# Tuning a nanobody against an HTH LytTR-type domain

The target is an HTH LytTR-type domain-containing protein from Sphingobacterium sp.

Target sequence: MEESMLLRAKQLPEQDHIIVNVEYKKTKIFLHEISYIEGLKDYVKIYLVDRESPLLTRSNLRGMEKILPTVDFLRIHNSFIVNKNRIEQVGQSKLTLPETALPIGKKYIKNIEQFI

Starting nanobody, numbered sequentially along the chain: QVQLVESGGGLVQAGGSLRLSCAASRRDDFILVMAWFRQAPGKEREFVAKINLISGSTTYGDSVKGRFTISRDKGKNTVYLQMDSLKPEDTAVYYCAAGNFLRDVTSPEKYKYWGQGTQVTVSS

Folding the sequences together gives this model.
Amino acid sequence: MEESMLLRAKQLPEQDHIIVNVEYKKTKIFLHEISYIEGLKDYVKIYLVDRESPLLTRSNLRGMEKILPTVDFLRIHNSFIVNKNRIEQVGQSKLTLPETALPIGKKYIKNIEQFI
Amino acid sequence: QVQLVESGGGLVQAGGSLRLSCAASRRDDFILVMAWFRQAPGKEREFVAKINLISGSTTYGDSVKGRFTISRDKGKNTVYLQMDSLKPEDTAVYYCAAGNFLRDVTSPEKYKYWGQGTQVTVSS
Repeated sequence: MEESMLLRAKQLPEQDHIIVNVEYKKTKIFLHEISYIEGLKDYVKIYLVDRESPLLTRSNLRGMEKILPTVDFLRIHNSFIVNKNRIEQVGQSKLTLPETALPIGKKYIKNIEQFI
Repeated sequence: QVQLVESGGGLVQAGGSLRLSCAASRRDDFILVMAWFRQAPGKEREFVAKINLISGSTTYGDSVKGRFTISRDKGKNTVYLQMDSLKPEDTAVYYCAAGNFLRDVTSPEKYKYWGQGTQVTVSS
């Protein structure tokens, strides 16, 4: 049992994308293309590297957390998930990405302290 | 740019107390730690105390534990060092420092901003 579980874990493909519905079409998004995700009331905005316009999909940040690998993505605020590889600076109340600054929610500070 | 200005130094008798202040020219969200160092003539800078600006937790050098207290005003750009039970060996120039890291806080080379220092002289 333990050997079988180890072999199965080693053979599992690394996740490199997610599939979401954008304008009623299934859309493949590679994880490395995602800069950050903003939660709104009934949908999320997925901001991609080097693109001005985000993709919109009907979901919430809790749902996005379930499909995104925690090794690569970090919840930092009630309204934001960021790609860890995009973080440039961490401050007391915000962090920076190459393209913007995002707030850090107080209840998420422990997530940030483990990263820095 | 952030500028740090120390004040509150002076001459005091052994057993006395002083309170140092360090004022930052502006609030900077990306400064995560503020600290005090000191340097006596002919010696290297010695870590005295630091405060984590996120959590408020403090760390002290072994030679000052129990005698010195670092604190900050909430919402202000000022950090304090309360120095009690002063000894002649506490005589030094005291420097305020600030950095954007939370690990290895005792190494002076990791601090980005420094004040010009304030002299503390403790006489017998």

All structures and binding effects described here are computed, not measured.

## D28S, I54L, F101S and P108E

Is this variant predicted to gain or lose affinity? Neither; affinity is about unchanged, and the starting design stays. Binder S28 makes a backbone hydrogen bond to target Q92, L54 extends its reach to target I112, and L53 settles against Q92. Binder positions 101 and 108 stay clear of the target. The added contacts bring no net benefit.

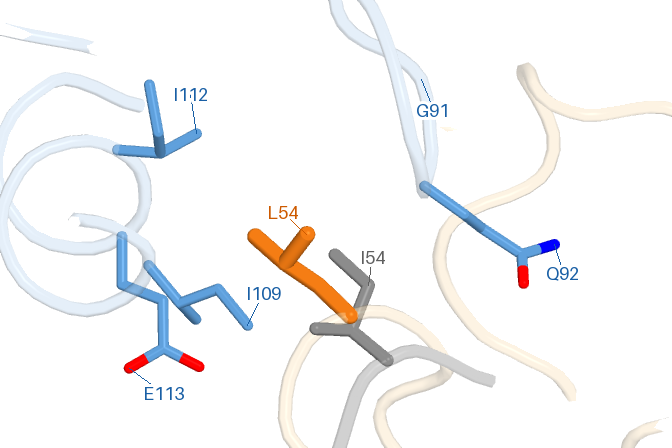
I54L near target Q92, I109 and I112, with the old side chain gray, the new one orange and target residues blue. Only one of the repeated predictions is pictured each time, with dashes for its possible hydrogen bonds; the discussion ignores those that don't recur across predictions.

## D29H and L32Y

Do these changes weaken or strengthen predicted binding? They weaken it, and the binder can no longer be placed reliably. In CDR1, D29 hydrogen-bonds to the backbone of target Q92, S93 and K94 and to the S93 side chain, while L32 rests against target G91 and Q92. Histidine may fit that network poorly, or tyrosine may be too large.

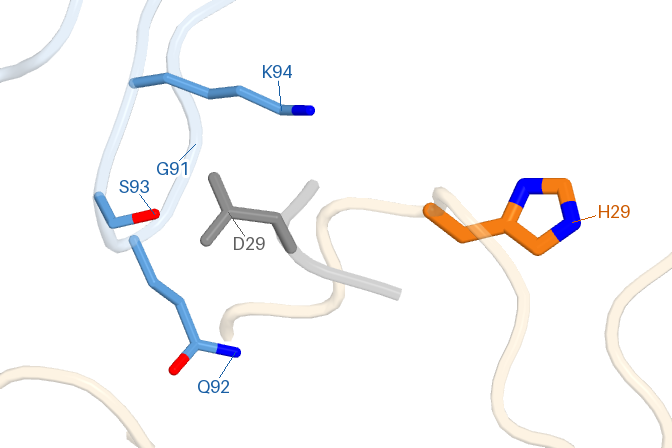
D29H laid onto the earlier pose, beside target G91, Q92, S93 and K94.

## D29H, F30L, I31V and L53F

Can this set be regarded as beneficial? No, it is predicted to be detrimental, with no dependable bound structure. Besides replacing D29, it removes binder F30's ring, which covers target Q89, V90, G91, K94 and T96. Either loss could matter, as could the changes at binder I31 and L53, both beside target Q92.

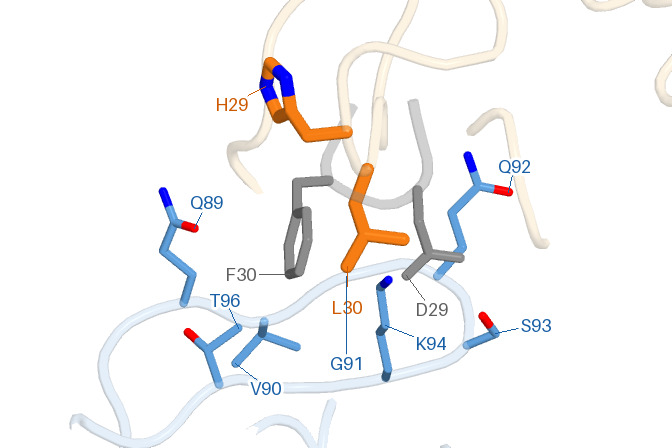
D29H and F30L laid onto the earlier pose, near target Q89 through K94 and T96.

## L53I and I54Y

Does this CDR2 variant gain or lose computed affinity? It loses affinity, and its placement becomes uncertain. Binder L53 only grazes target Q92, whereas I54 lies against Q92 and I109. Tyrosine may be too bulky there, although L53I could share the blame.

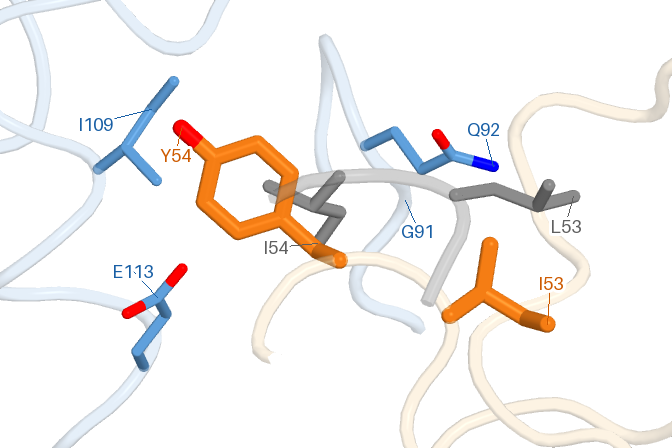
I54Y and L53I near target G91, Q92, I109 and E113.

## I54L

Does I54L alone weaken or strengthen modelled binding? It strengthens it, giving a new best design so far. Leucine keeps the contacts with target Q92 and I109 and adds I112, while binder L53 closes on Q92. Branching farther from the backbone probably helps it reach this greasy patch. Its companions in the first variant apparently offset the benefit.

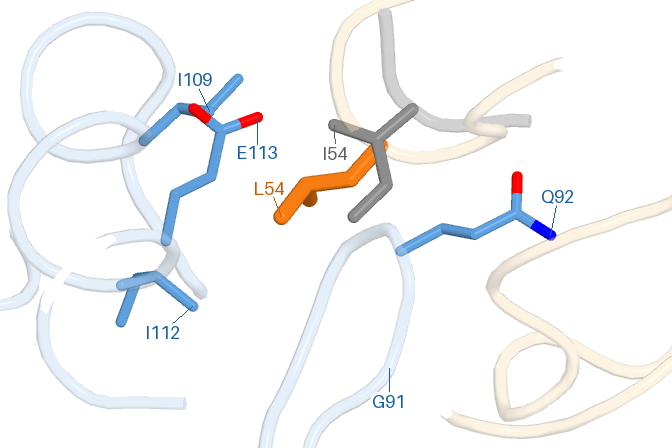
I54L beside target Q92, I109, I112 and E113.

## I31L

Is I31L expected to help engage the target? No, it is inconsequential and is not kept. Binder residue 31 bonds to target Q92 through its backbone, which leucine does equally well. A new hydrogen bond from binder R72 to Q92 makes no evident difference.

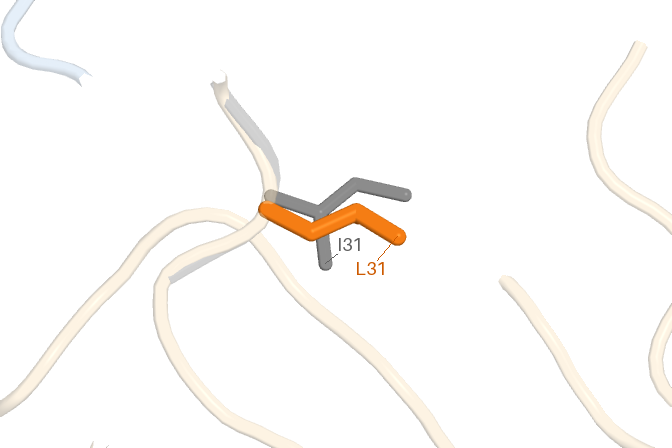
I31L, with no target residue close enough to be drawn.

## L32W

Is the L32W variant predicted to gain or lose affinity? It loses a great deal, and no reliable pose remains. In the best design so far, binder L32 fits against target V90, G91 and Q92. Glycine lets a partner come close to the backbone, and a tryptophan probably cannot fit into so tight a space.

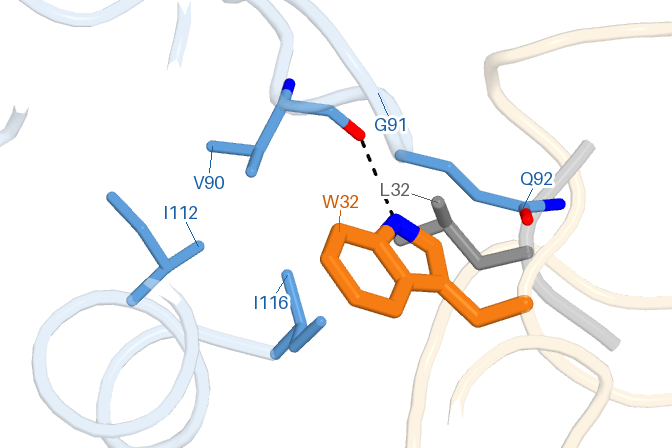
L32W near target V90, G91 and Q92.

## F30A

Does F30A weaken or strengthen computed binding? It weakens it, leaving the binding mode unresolved. Binder F30 spreads over target G91 and the flanking strand residues Q89, V90, K94 and T96. Alanine's methyl group cannot cover that area, which suggests the ring is an anchor.

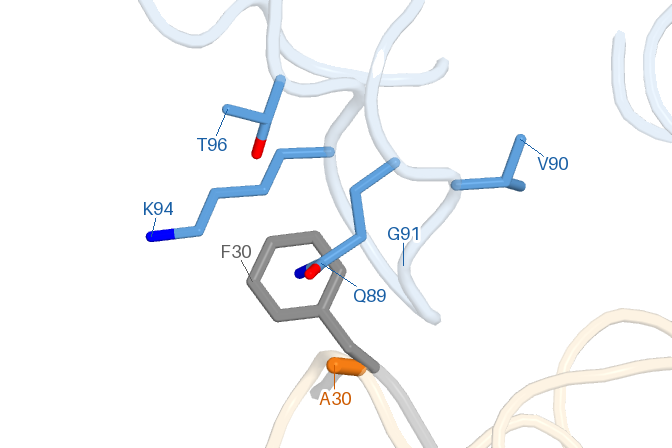
F30A opposite target Q89, V90, G91, K94 and T96.

## F30W and L53V

Can this pair be regarded as beneficial? No, its predicted effect is negligible, so it is set aside. Binder W30 covers the same target residues as phenylalanine, V53 still meets target Q92, and S55 adds a backbone hydrogen bond to target E113. The site seems to accept a larger aromatic ring.

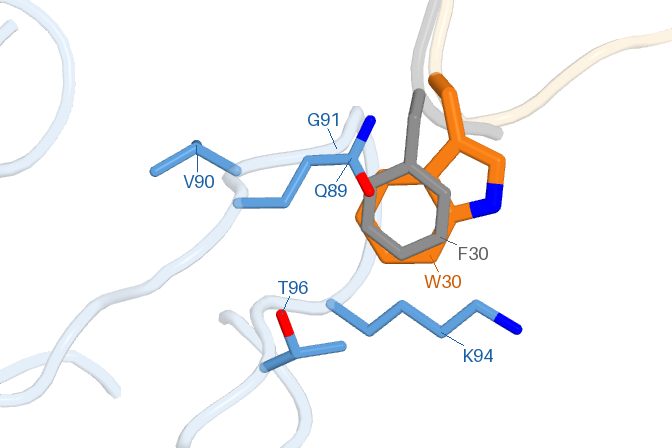
F30W against target Q89, V90, G91, K94 and T96.

## D28E, F30L, L53W and S55Y

Does this variant gain or lose modelled affinity? It loses heavily and has no trustworthy pose. The binder gives up the F30 ring and the S55 hydroxyl that bonds to target E113, while placing more bulk at positions 28 and 53, near target Q92. Lost contacts and crowding are both plausible causes.

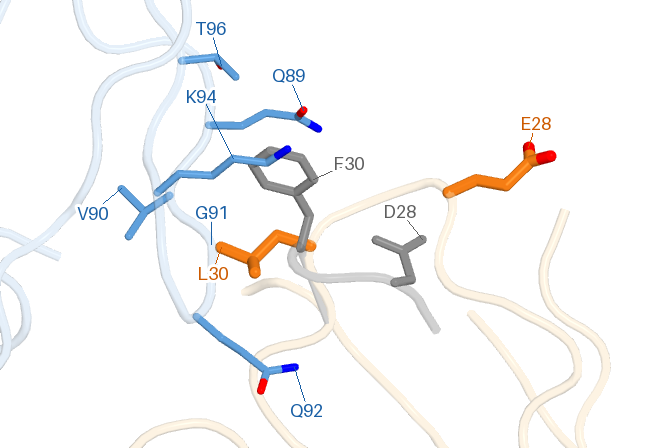
F30L and D28E laid onto the earlier pose, near target Q89, G91, Q92, K94 and T96.

## F30L and L54T

Do these changes weaken or strengthen predicted binding? They weaken it sharply, and the binder's position becomes doubtful. Leucine lacks the flat face of binder F30, and threonine is shorter and more polar than L54, which touches target Q92, I109 and I112. Both changes probably reduce nonpolar packing.

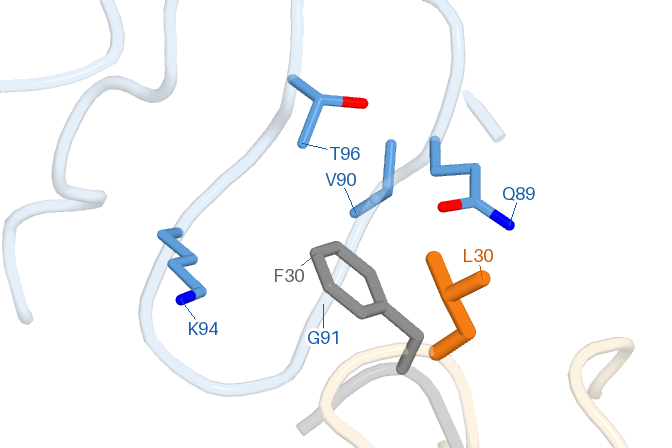
F30L laid onto the earlier pose, by target Q89, V90, G91, K94 and T96.

## N52F

Is N52F expected to benefit engagement? No, it is strongly detrimental, with no convincing complex. Binder N52 only brushes target E113, yet its replacement matters. A large nonpolar ring may crowd the glutamate or distort CDR2.

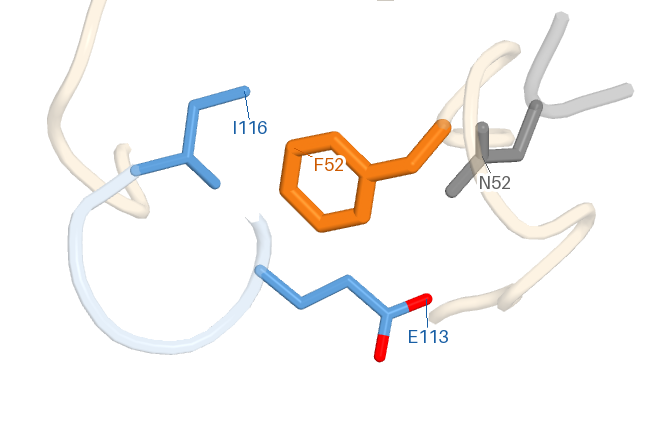
N52F near target E113 and I116.

## D28S, F30G, N52S and F101T

Is this variant predicted to gain or lose affinity? It loses much of it and cannot be positioned with confidence. Binder D28, N52 and F101 have little or no target contact, whereas glycine removes the entire F30 side chain. Given F30A, that is the likeliest cause, and the other changes cannot be judged here.

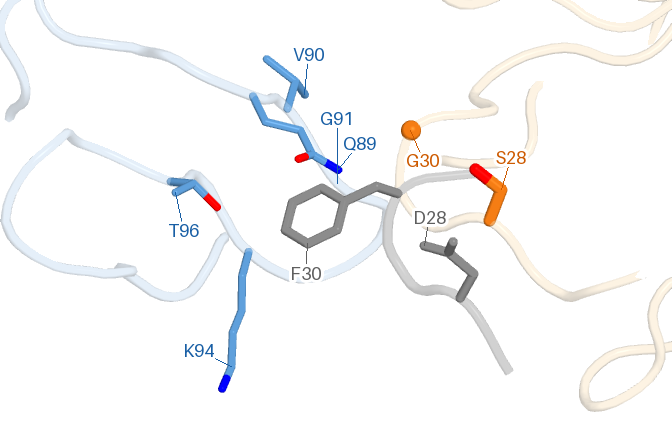
F30G and D28S, with target Q89, V90, G91, K94 and T96.

## L32I and T106E

Does this pair weaken or strengthen computed binding? It strengthens it, and both changes join I54L in the best design so far. The contacts do not explain why. Binder I32 keeps target G91 but lets go of V90 and Q92, L54 loses target I109, and position 106 in CDR3 has no lasting target contact before or after.

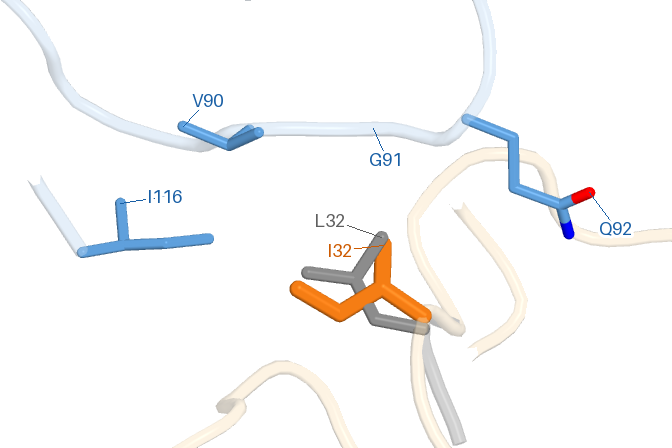
L32I beside target V90, G91, Q92 and I116.

## F30W and N100Q

Can these changes be regarded as beneficial? No, they are predicted to be very harmful, and the pose becomes unreliable. Binder N100 hydrogen-bonds to the backbone of target V90, which F30 also touches. Lengthening the amide while enlarging the ring may disturb this shared site in the present background.

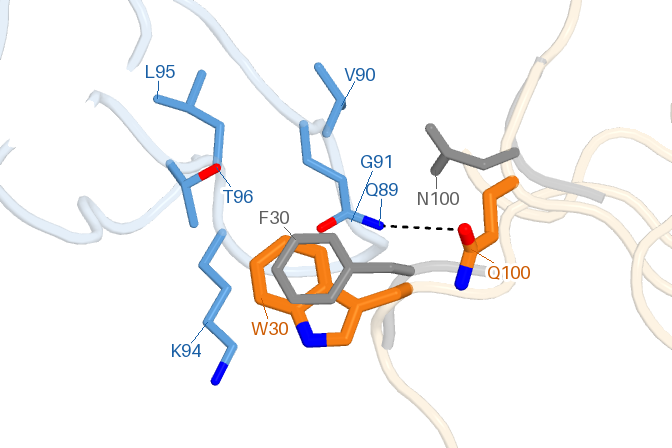
F30W and N100Q near target Q89, V90, G91, K94 and T96.

## F30W and F101N

Does this variant gain or lose modelled affinity? It loses affinity, though it stays docked. Binder W30 adds target L95 and N100 meets target Q89, while position 101 remains out of contact. However, binder N52 and R103 lose hydrogen bonds to target E113 and the I116 backbone, respectively, and L53 leaves target Q92. These losses may outweigh the gains.

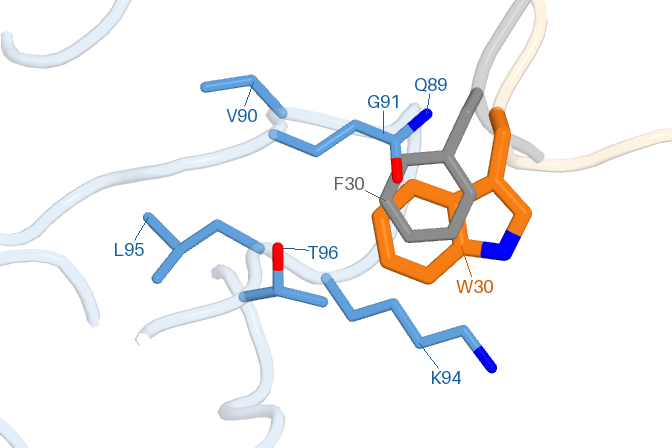
F30W against target Q89, V90, G91, K94, L95 and T96.

## R27H, F30H, S55Y and R103E

Do these changes weaken or strengthen predicted binding? They weaken it greatly, leaving no credible placement. Binder R27 has no stable target contact, but the others do: F30 becomes smaller and more polar, S55 beside target E113 becomes bulky, and R103 on target I116 reverses charge. Their effects cannot be separated.

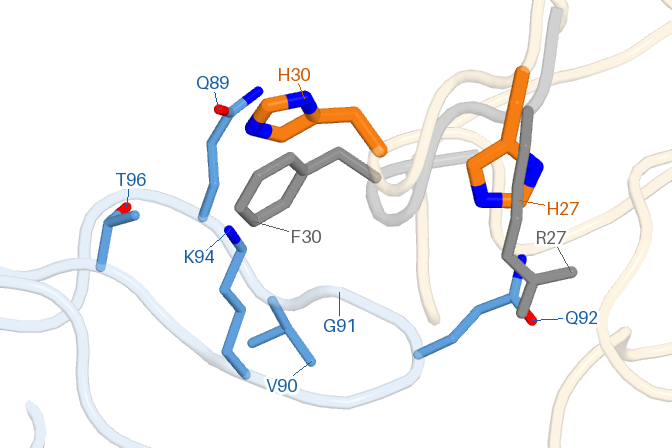
F30H and R27H laid onto the earlier pose, near target Q89, G91, Q92, K94 and T96.

## F30W, N52S, N100Q and R103D

Is this set expected to benefit engagement? Yes, greatly, and it becomes the best design so far. Binder W30 keeps the ring's contacts, and Q100 bonds to target Q89 instead of the V90 backbone. S52 retains the hydrogen bond to target E113, which also gains bonds from binder S57 and the S55 backbone, and contact with L102. Binder D103 releases target I116, and D29 no longer rests on target K94.

F30W with N100Q fares badly in the earlier variant, so N52S, R103D or both make the difference. One possibility is that the smaller serine lets CDR2 close around E113.

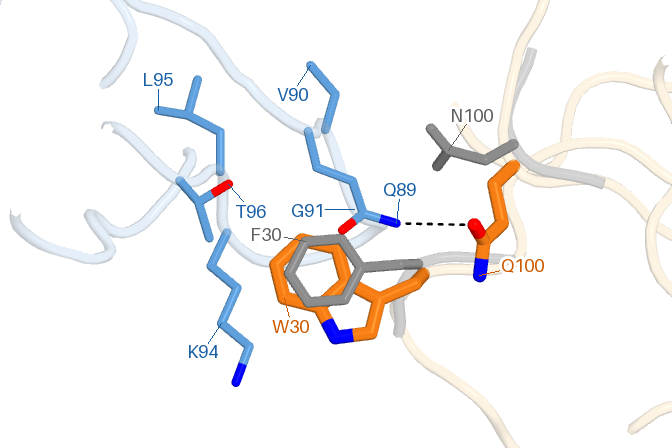
F30W and N100Q beside target Q89, V90, G91, K94 and T96.

## D29W

Is the D29W variant predicted to gain or lose affinity? It loses a great deal and is discarded. The binder adopts a different pose, with W29 against target V90, Q92, I104, I109, I112 and E113. This greasy contact apparently cannot replace the aspartate's hydrogen bonds to target Q92 and S93.

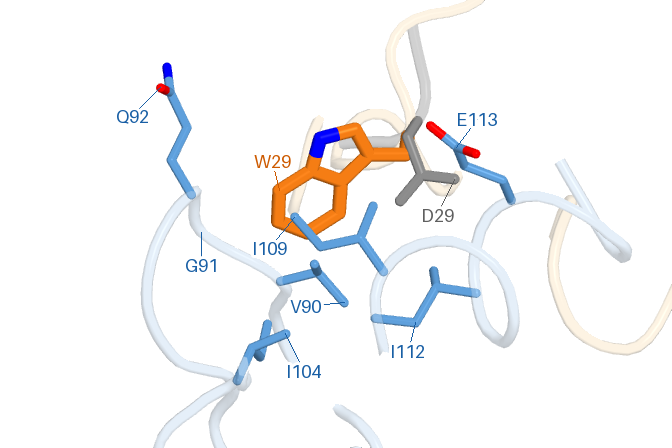
D29W near target V90, Q92, I104, I109, I112 and E113, with the old binder laid onto the new pose.

## What the predictions favor

The best design overall carries F30W, L32I, N52S, I54L, N100Q, R103D and T106E. It is predicted to bind far better than the start, with a confidently modelled interface.

Final sequence: QVQLVESGGGLVQAGGSLRLSCAASRRDDWIIVMAWFRQAPGKEREFVAKISLLSGSTTYGDSVKGRFTISRDKGKNTVYLQMDSLKPEDTAVYYCAAGQFLDDVESPEKYKYWGQGTQVTVSS

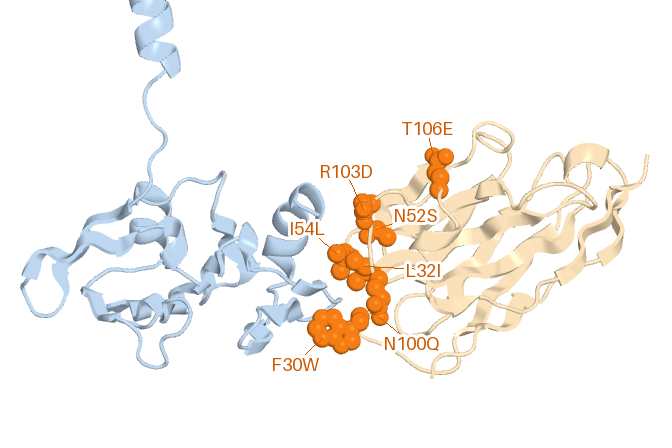
The whole final complex, with the target pale blue, the binder pale orange and side chains that differ from the start as orange spheres.

The predictions favor a binder that grips the target's G91–S93 loop through CDR1. That means aspartate at binder position 29 for hydrogen bonding, phenylalanine or tryptophan at 30 to cover the adjoining strands, and a compact aliphatic residue at 32. Position 31 contributes through its backbone and accepts isoleucine or leucine.

In CDR2, they favor leucine at 54 beside target Q92, and small polar residues at 52, 55 and 57 around E113 on the target's helix. In CDR3, L102 lies against target E113 and I116, and an amide at 100 bonds to the target's Q89–V90 strand, with glutamine succeeding only alongside N52S and R103D.

The changes to avoid are replacing D29, shrinking residue 30, and putting large rings at 32 or 52. Aromatic residues at 53, 54 and 55 are also suspect, although they appear only in combination with other changes.